The target is a bacterial thioredoxin family protein: MKITILHNKTCNIWRTTKGIIETILKESNLSAEIEEIAVANDAEAQEHHFAGSPQVLIDGQDIDPMARKVTNYHESGCRFYIWKDKLHEGPPKEMLEEAILNKK

The starting nanobody, numbered sequentially along its chain, is: QWQLVESGGGLVQAGGSLRLSCTASGFTFSDYNMGWYRQTAGNEREWVAFILTDGTTKYADSVKGRFTISRDNAKNTVYLQMNSLKPEDTAVYYCAAHSDNRTREIRSALYWGQGTPVTVSS

A model of the two together, with the target as the first chain:
Amino acid sequence: MKITILHNKTCNIWRTTKGIIETILKESNLSAEIEEIAVANDAEAQEHHFAGSPQVLIDGQDIDPMARKVTNYHESGCRFYIWKDKLHEGPPKEMLEEAILNKK
Amino acid sequence: QWQLVESGGGLVQAGGSLRLSCTASGFTFSDYNMGWYRQTAGNEREWVAFILTDGTTKYADSVKGRFTISRDNAKNTVYLQMNSLKPEDTAVYYCAAHSDNRTREIRSALYWGQGTPVTVSS
Repeated sequence: MKITILHNKTCNIWRTTKGIIETILKESNLSAEIEEIAVANDAEAQEHHFAGSPQVLIDGQDIDPMARKVTNYHESGCRFYIWKDKLHEGPPKEMLEEAILNKK
Repeated sequence: QWQLVESGGGLVQAGGSLRLSCTASGFTFSDYNMGWYRQTAGNEREWVAFILTDGTTKYADSVKGRFTISRDNAKNTVYLQMNSLKPEDTAVYYCAAHSDNRTREIRSALYWGQGTPVTVSS
């Protein structure tokens, strides 16, 4: 399993997101490669299909199905996550658990 | 062809109210997060409020408690109810549609209305 965290420089919640992922892996006795990609400009955003900071991919697929429809790639913008009718500034732990533990 | 059309702007006395409407066509409105922005002369366009596809709302601090965003998916329309208006609220108001959850980010707007001017006199 490869987990990729993409982020820009202005939206800092990705560090919290990384910590949550590491906690899930430890609690579940799972091993995964964690890759961090800093998206510095629009060209890099287009190259990586960046959908806003933080972005979490599991084996190259965004954990949020709505983000898979994004085609407007640019470096800027902090990304909200909706989970169980609540707004979050990064993916909440339960969303990450469901994506990591149920992804096959 | 997509279209967003704002209406409801005008001149109002301080302390007054206006209701803005933005009607969409040419895309599946219920799939889009909707936002209101405003712009004064010589300044960049600023975010005012957004409403997500599930009805979740958020407001800029400068309008919280005075403005209410709502949507009617059956009418393809997003609304901005503006109460307790101040001269500082004078601007051209724009609605925008986002296909992603960067709804405060101006660059993430896919579709823009042409704007409706609001003037609040003291």

Every structure and outcome here comes from computational prediction, and none has been measured.

Our first trial makes two swaps in the binder, Thr56 to Leu in CDR2 and Arg104 to Asn in CDR3. Thr56 grazes the target's Asp85 and Leu87, while Arg104 rests on its Phe80. The result is a large predicted gain, and this becomes the running best. Leu56 lies against target Ile82, Asp85 and Lys86, and Asn104 stays on Phe80. Leucine's longer reach may help, but we cannot divide the credit.

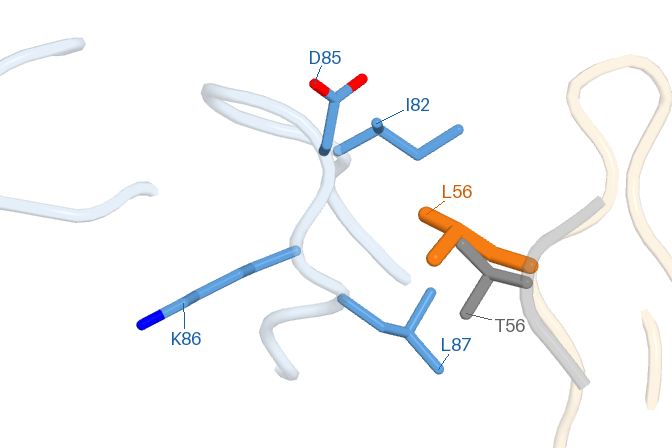
Thr56 to Leu beside target Ile82, Asp85, Lys86 and Leu87, with the old side chain gray, the new one orange and target residues blue. In every panel, a dashed line is a polar contact in that particular model; only those that persist from model to model count as bonds in the text.

Next, the binder changes Leu52 to Trp in CDR2 and Asn101 to Val in CDR3. Leu52 touches target Ile82, and Asn101 hydrogen-bonds to the backbone of target Phe80. The calculation strongly disfavors the pair. Trp52 adds contact with target Phe80 and Leu87, but binder Phe50 loses both, and Val101 trades the backbone pairing for target Met66 and Ala67. The new contacts seem a poor exchange.

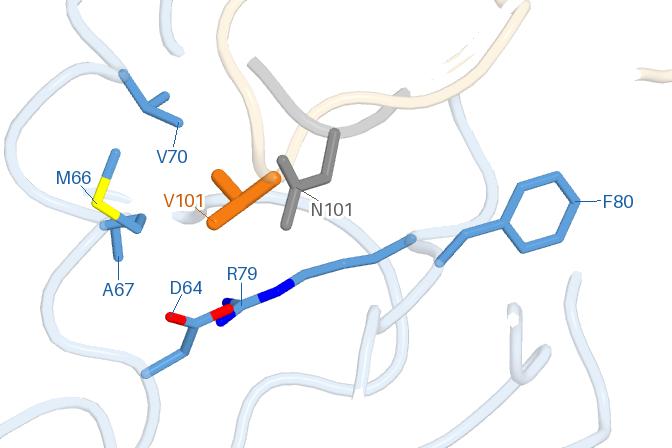
Asn101 to Val, with target Met66, Ala67 and Phe80.

Back on the running best, we take Leu56 to Trp and, in CDR3, Asp100 to Gln. The leucine sits against target Ile82, Asp85 and Lys86, the aspartate against target Val70. This variant underperforms badly in silico. It cannot be placed reliably on the target, so crowding by tryptophan is only a guess.

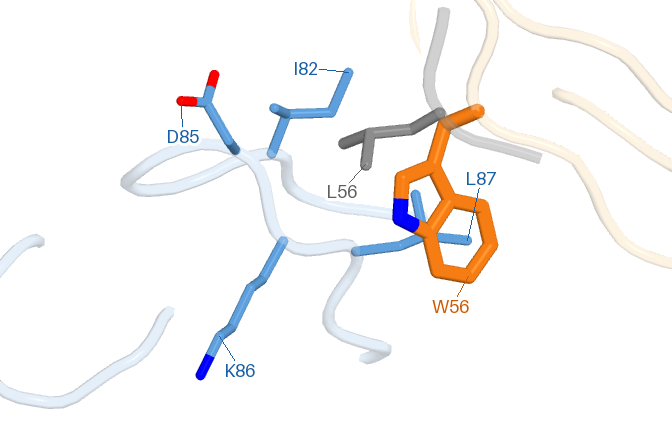
Leu56 to Trp, with target Ile82, Asp85, Lys86 and Leu87.

Now consider Asp54 to Asn in CDR2, where the binder's aspartate lies near the target's Asp85. We get a predicted gain and a new running best. Asn54 only brushes target Ile82 and Asp85, while binder Leu56 leaves Ile82 and binder Glu105 loses its hydrogen bond to target Ser76. The benefit probably comes from relieving repulsion between negative charges with a neutral side chain of similar shape.

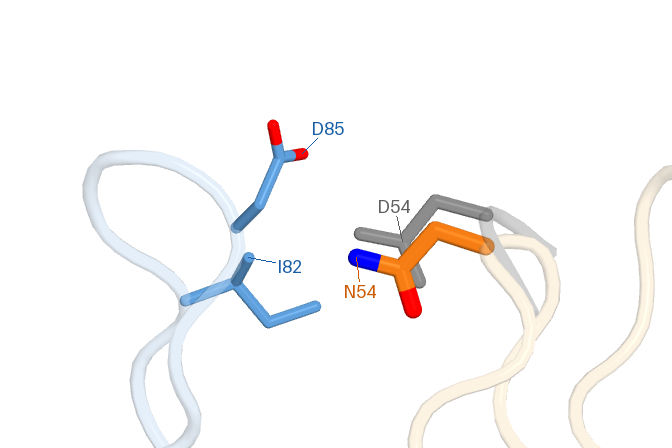
Asp54 to Asn, with target Ile82 and Asp85.

The next trial pairs Lys58 to Ser in CDR2 with Asn101 to Gly. Lys58 lies across target Phe80 and Leu87 and forms a salt bridge with Glu89; Asn101 pairs backbone to backbone with Phe80. The predicted loss is large. Glycine keeps that pairing, but Ser58 has no lasting contact, and binder Phe50 comes off the target's Phe80 and Leu87. Losing lysine's reach and charge could explain this, as could a floppier loop.

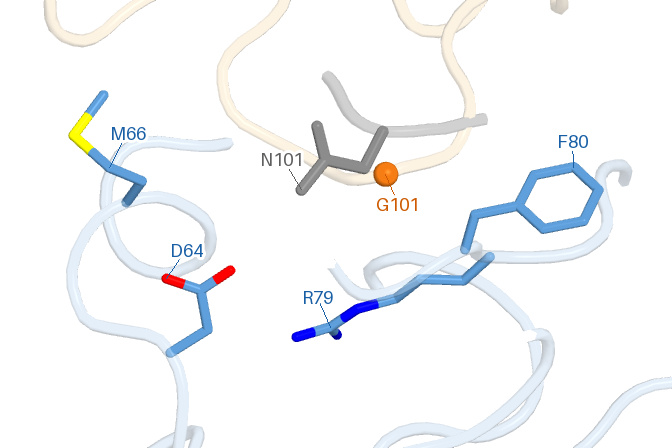
Asn101 to Gly, with target Met66, Arg79 and Phe80.

Within CDR3, we try Asn101 to Arg and Arg107 to Gly. Asn101 holds the target's Phe80 backbone. Arg107 makes a salt bridge to target Asp42, leans on His74, and hydrogen-bonds to Ser76 and, through its own backbone, to Asn72. The combination is heavily disfavored by the calculation. No dependable pose emerges, though glycine clearly cannot supply arginine's side-chain contacts.

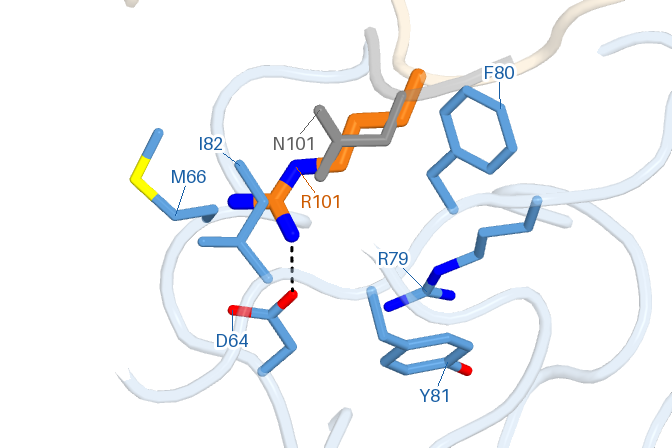
Asn101 to Arg, with target Asp64, Arg79 and Phe80.

What about Asn101 to Ile alone, at that same backbone link to target Phe80? It underperforms the running best by a wide margin in silico. Ile101 meets target Arg79, the link disappears, and binder Arg102 loses its own contact with Arg79. A branched, nonpolar side chain may keep the loop from lining up with the target's backbone.

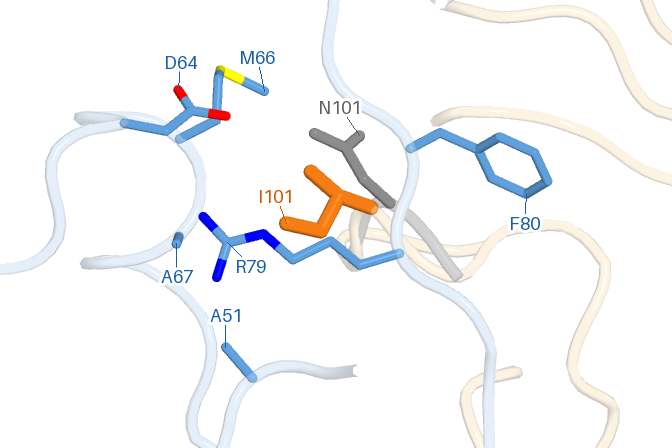
Asn101 to Ile, with target Arg79 and Phe80.

One step along CDR3 comes Arg102 to Lys. The arginine nestles among target Ala51, Gly52, His74, Gly77 and Arg79, hydrogen-bonding to the backbones of Asn72, His74 and Ser76. This swap brings a large predicted loss. The pose shifts, and lysine retains only the contacts with Gly52, His74 and Ser76. Since the charge is unchanged, the site apparently depends on arginine's flat guanidinium group, which donates hydrogen bonds in several directions.

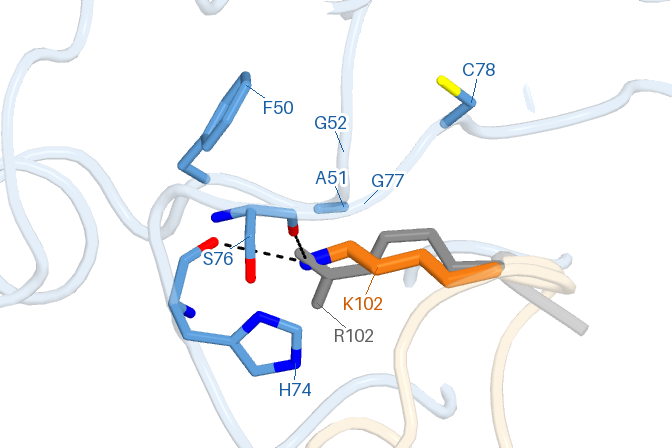
Arg102 to Lys, with target Gly52, His74 and Ser76.

Another trial combines Thr57 to Tyr in CDR2 with Arg102 to Asn. Thr57 skims target Leu87, while Arg102 fills its niche between target Gly52, His74 and Arg79. In silico, the variant falls far behind. Its placement is too uncertain to read contacts, but asparagine is plausibly too short for that niche.

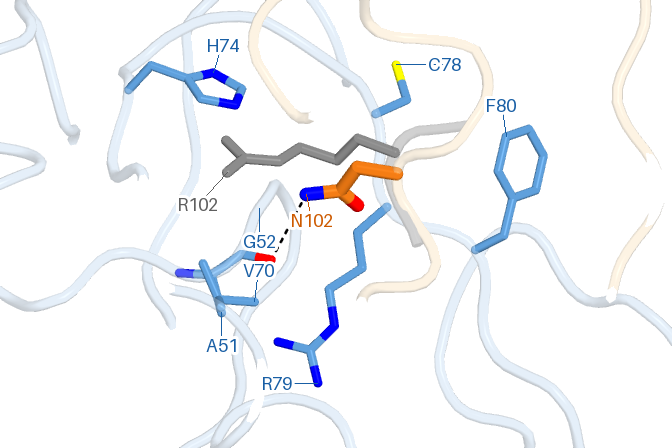
Arg102 to Asn, with target Gly52, His74 and Arg79.

We turn to Asn101 to Phe with Glu105 to Ser, both in CDR3. Asn101 pairs with target Phe80, and Glu105 lies along target His74, Ser76 and Gly77. The calculation strongly disfavors this variant and finds no trustworthy pose. Either added bulk at 101 or lost reach at 105 could be responsible.

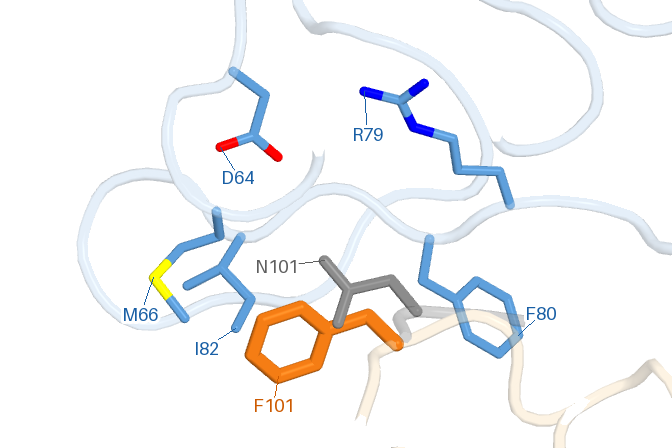
Asn101 to Phe, with target Met66, Arg79 and Phe80.

Then Arg102 to Ile accompanies Glu105 to Ser. Both original residues engage the target loop carrying His74, Ser76 and Gly77. We see a large predicted loss. The complex has no reliable arrangement, perhaps because shortening both side chains removes much of the hold on that loop.

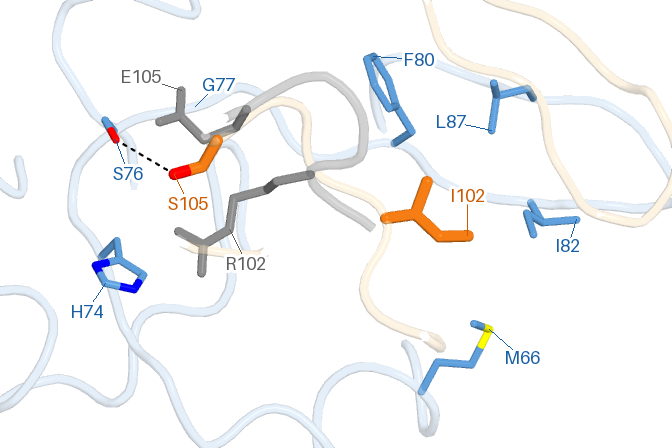
Arg102 to Ile and Glu105 to Ser, with target His74, Ser76, Gly77 and Phe80.

Elsewhere in CDR3, we have Thr103 to Asn and Leu110 to Tyr. The old residues make only glancing contact, with target Phe80 and Asn72 respectively. The pair underperforms severely in silico. Yet Tyr110 hydrogen-bonds to target Thr71 and Asn72, Asn103 brushes target Cys78 and Phe80, and binder Arg102 gains a hydrogen bond to target His74. These contacts do not explain the result.

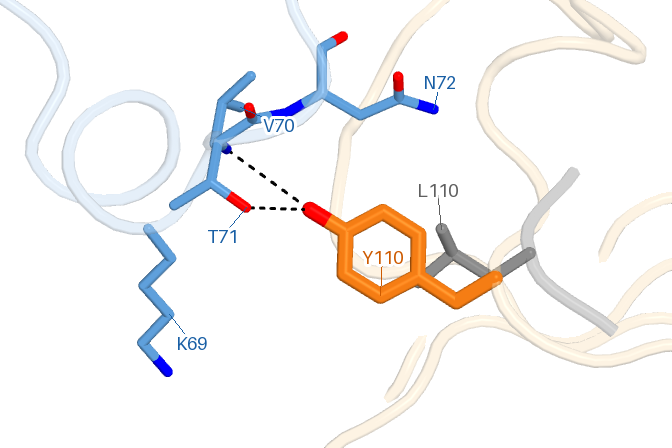
Leu110 to Tyr, with target Thr71 and Asn72.

Take Asn101 to Asp together with Arg107 to Tyr. Asn101 supplies the backbone link to target Phe80, and Arg107 reaches target Asp42, Asn72, His74 and Ser76. The predicted loss is steep, with no credible pose to inspect. Tyrosine cannot replace the salt bridge, which may contribute, as may the new charge at 101.

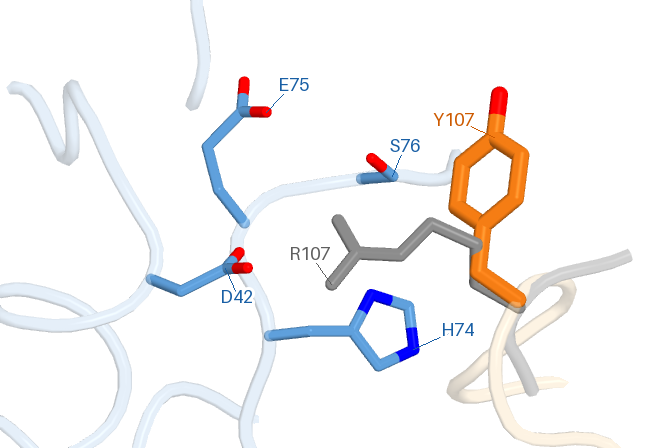
Arg107 to Tyr, with the variant laid onto the earlier design's pose beside target Asp42, His74 and Ser76.

Now come Ile106 to Pro and Leu110 to Arg in CDR3. Ile106 has no persistent target contact, and Leu110 just grazes target Asn72. The calculation favors the pair, so both join the running best. Neither new residue steadily touches the target. Binder Glu105 regains its hydrogen bond to target Ser76, while binder Arg102 gains one to target His74 but loses Gly77 and its bonds to the His74 and Ser76 backbones. Proline might stiffen the loop helpfully, though neither swap is tested alone.

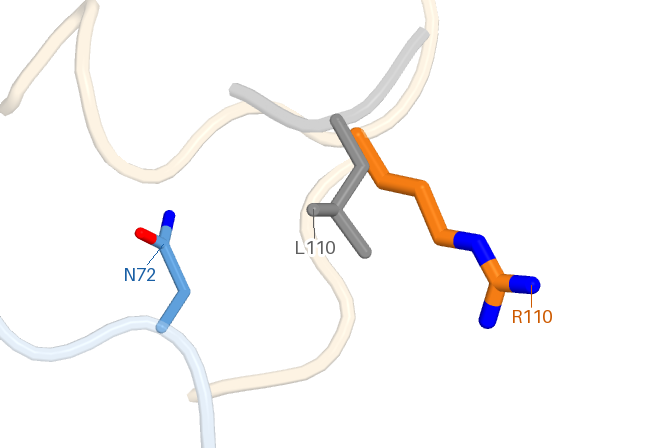
Leu110 to Arg, with target Asn72.

From there, we try Asn101 to Ser and Arg102 to Leu. Asn101 still pairs with target Phe80, and Arg102 contacts target Gly52, Asn72, His74 and Arg79. A large predicted loss follows. Ser101 disengages, and Leu102 takes over the Phe80 pairing while settling against target Met66, Ala67, Val70 and Arg79. The loop appears to slip by a residue, giving up arginine's polar contacts.

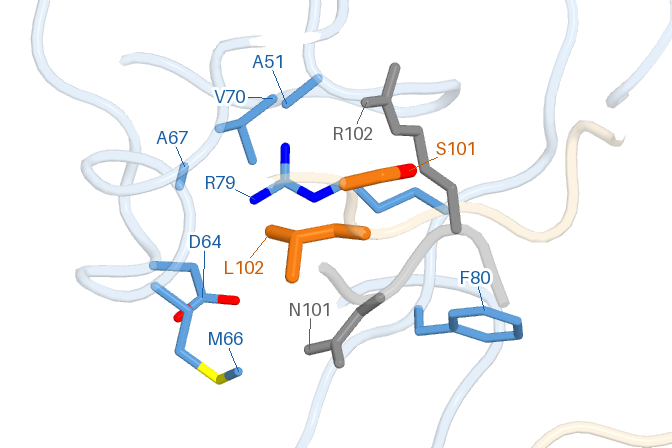
Arg102 to Leu and Asn101 to Ser, with target Met66, Val70, Arg79 and Phe80.

Next is Glu105 to Ile. The glutamate rests along target His74, Ser76 and Gly77 and hydrogen-bonds to Ser76. This swap is strongly disfavored by the calculation. Isoleucine still touches Ser76 and Gly77 but loses His74 and the hydrogen bond, although binder Arg102 recovers earlier contacts with that loop. A nonpolar side chain seems ill suited to this polar patch.

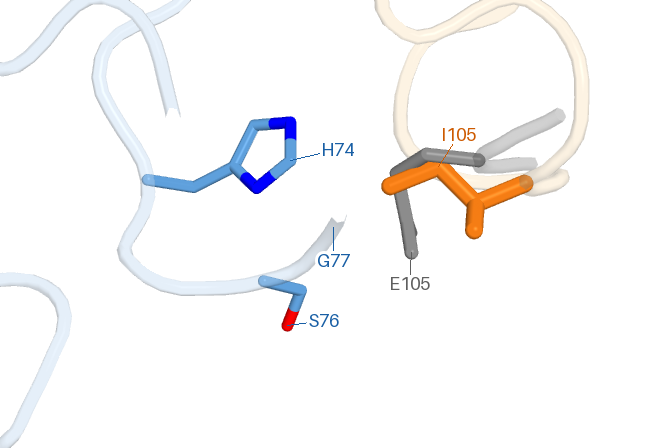
Glu105 to Ile, with target His74, Ser76 and Gly77.

With Arg107 to Gln, we replace a residue that bridges to target Asp42, leans on His74 and bonds through its backbone to Asn72. The variant underperforms in silico, though more moderately. Glutamine keeps the His74 and Asn72 contacts and adds a hydrogen bond to target Ser76, leaving the missing salt bridge as the likely cost.

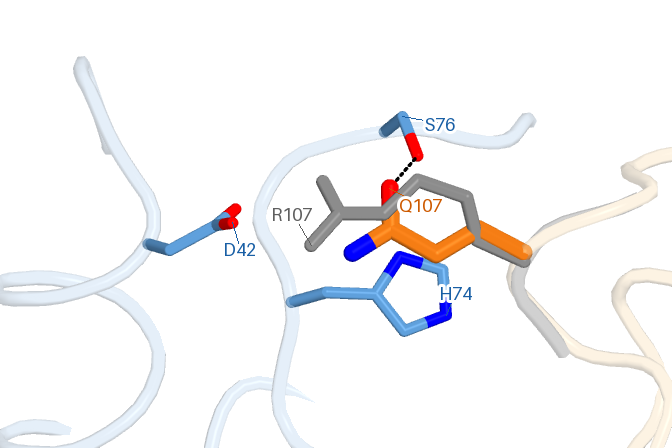
Arg107 to Gln, with target Asp42, His74 and Ser76.

Here is Glu105 to Ser by itself, again replacing the glutamate that spans target His74, Ser76 and Gly77. The calculation returns a large loss. Serine scarcely reaches those residues and lacks the Ser76 hydrogen bond, although binder Asn101 adds a bond to target Phe80. Polarity alone seems insufficient; length or charge probably matters too.

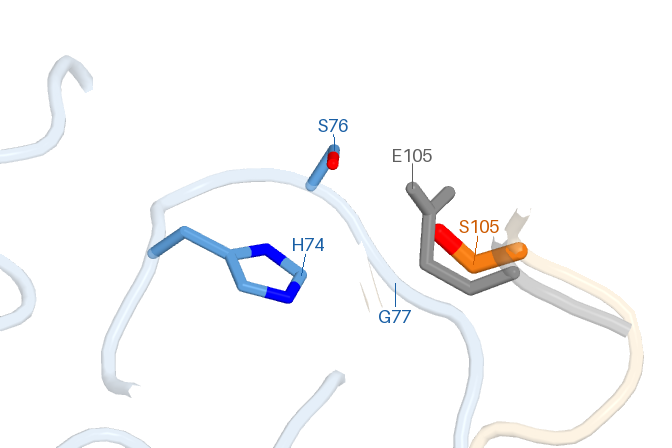
Glu105 to Ser, with target His74, Ser76 and Gly77.

In CDR2, we take Lys58 to Thr. The lysine covers target Phe80 and Leu87 and pairs its charge with Glu89. The swap is sharply disfavored in silico. Threonine keeps the nonpolar contacts but loses the salt bridge. Among other shifts, binder Phe50 leaves target Leu87, and the Phe80 backbone pairing passes from binder Asn101 to Arg102. As with serine here, losing the bridge may unsettle the wider interface.

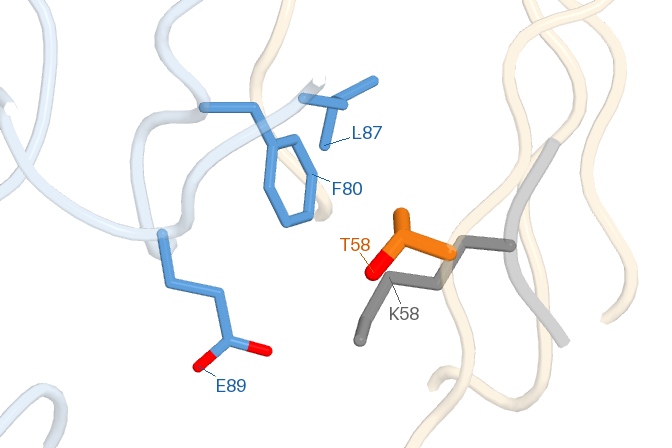
Lys58 to Thr, with target Phe80, Leu87 and Glu89.

The overall best therefore carries Asp54 to Asn, Thr56 to Leu, Arg104 to Asn, Ile106 to Pro and Leu110 to Arg. It far outperforms the start in silico, with a confidently predicted interface.

Its sequence is: QWQLVESGGGLVQAGGSLRLSCTASGFTFSDYNMGWYRQTAGNEREWVAFILTNGLTKYADSVKGRFTISRDNAKNTVYLQMNSLKPEDTAVYYCAAHSDNRTNEPRSARYWGQGTPVTVSS

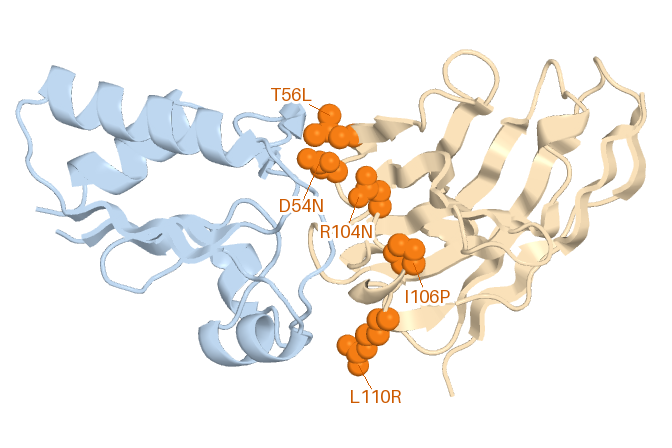
The whole final complex, with the target pale blue, the binder pale orange and side chains that differ from the start as orange spheres.

So what does this target want? In the binder's CDR3, the predictions favor Asn101 against the target's Phe80 backbone, and long, charged side chains around its His74 loop: Arg102, Glu105 and Arg107, the last also reaching target Asp42. In CDR2, they favor Lys58 opposite target Glu89 and neutral Asn54 near target Asp85, with nonpolar Phe50, Leu52 and Leu56 covering the target's Phe80, Ile82 and Leu87. The binder's Leu56 with Asn104, and Pro106 with Arg110, are supported only as pairs.

The predictions argue against placing a negative charge beside target Asp85, removing either salt bridge, putting a branched nonpolar residue at binder position 101, shortening Glu105, or replacing Arg102 even with lysine. They favor preserving these anchors and adjusting the residues around them, without assuming that extra contacts mean a better design.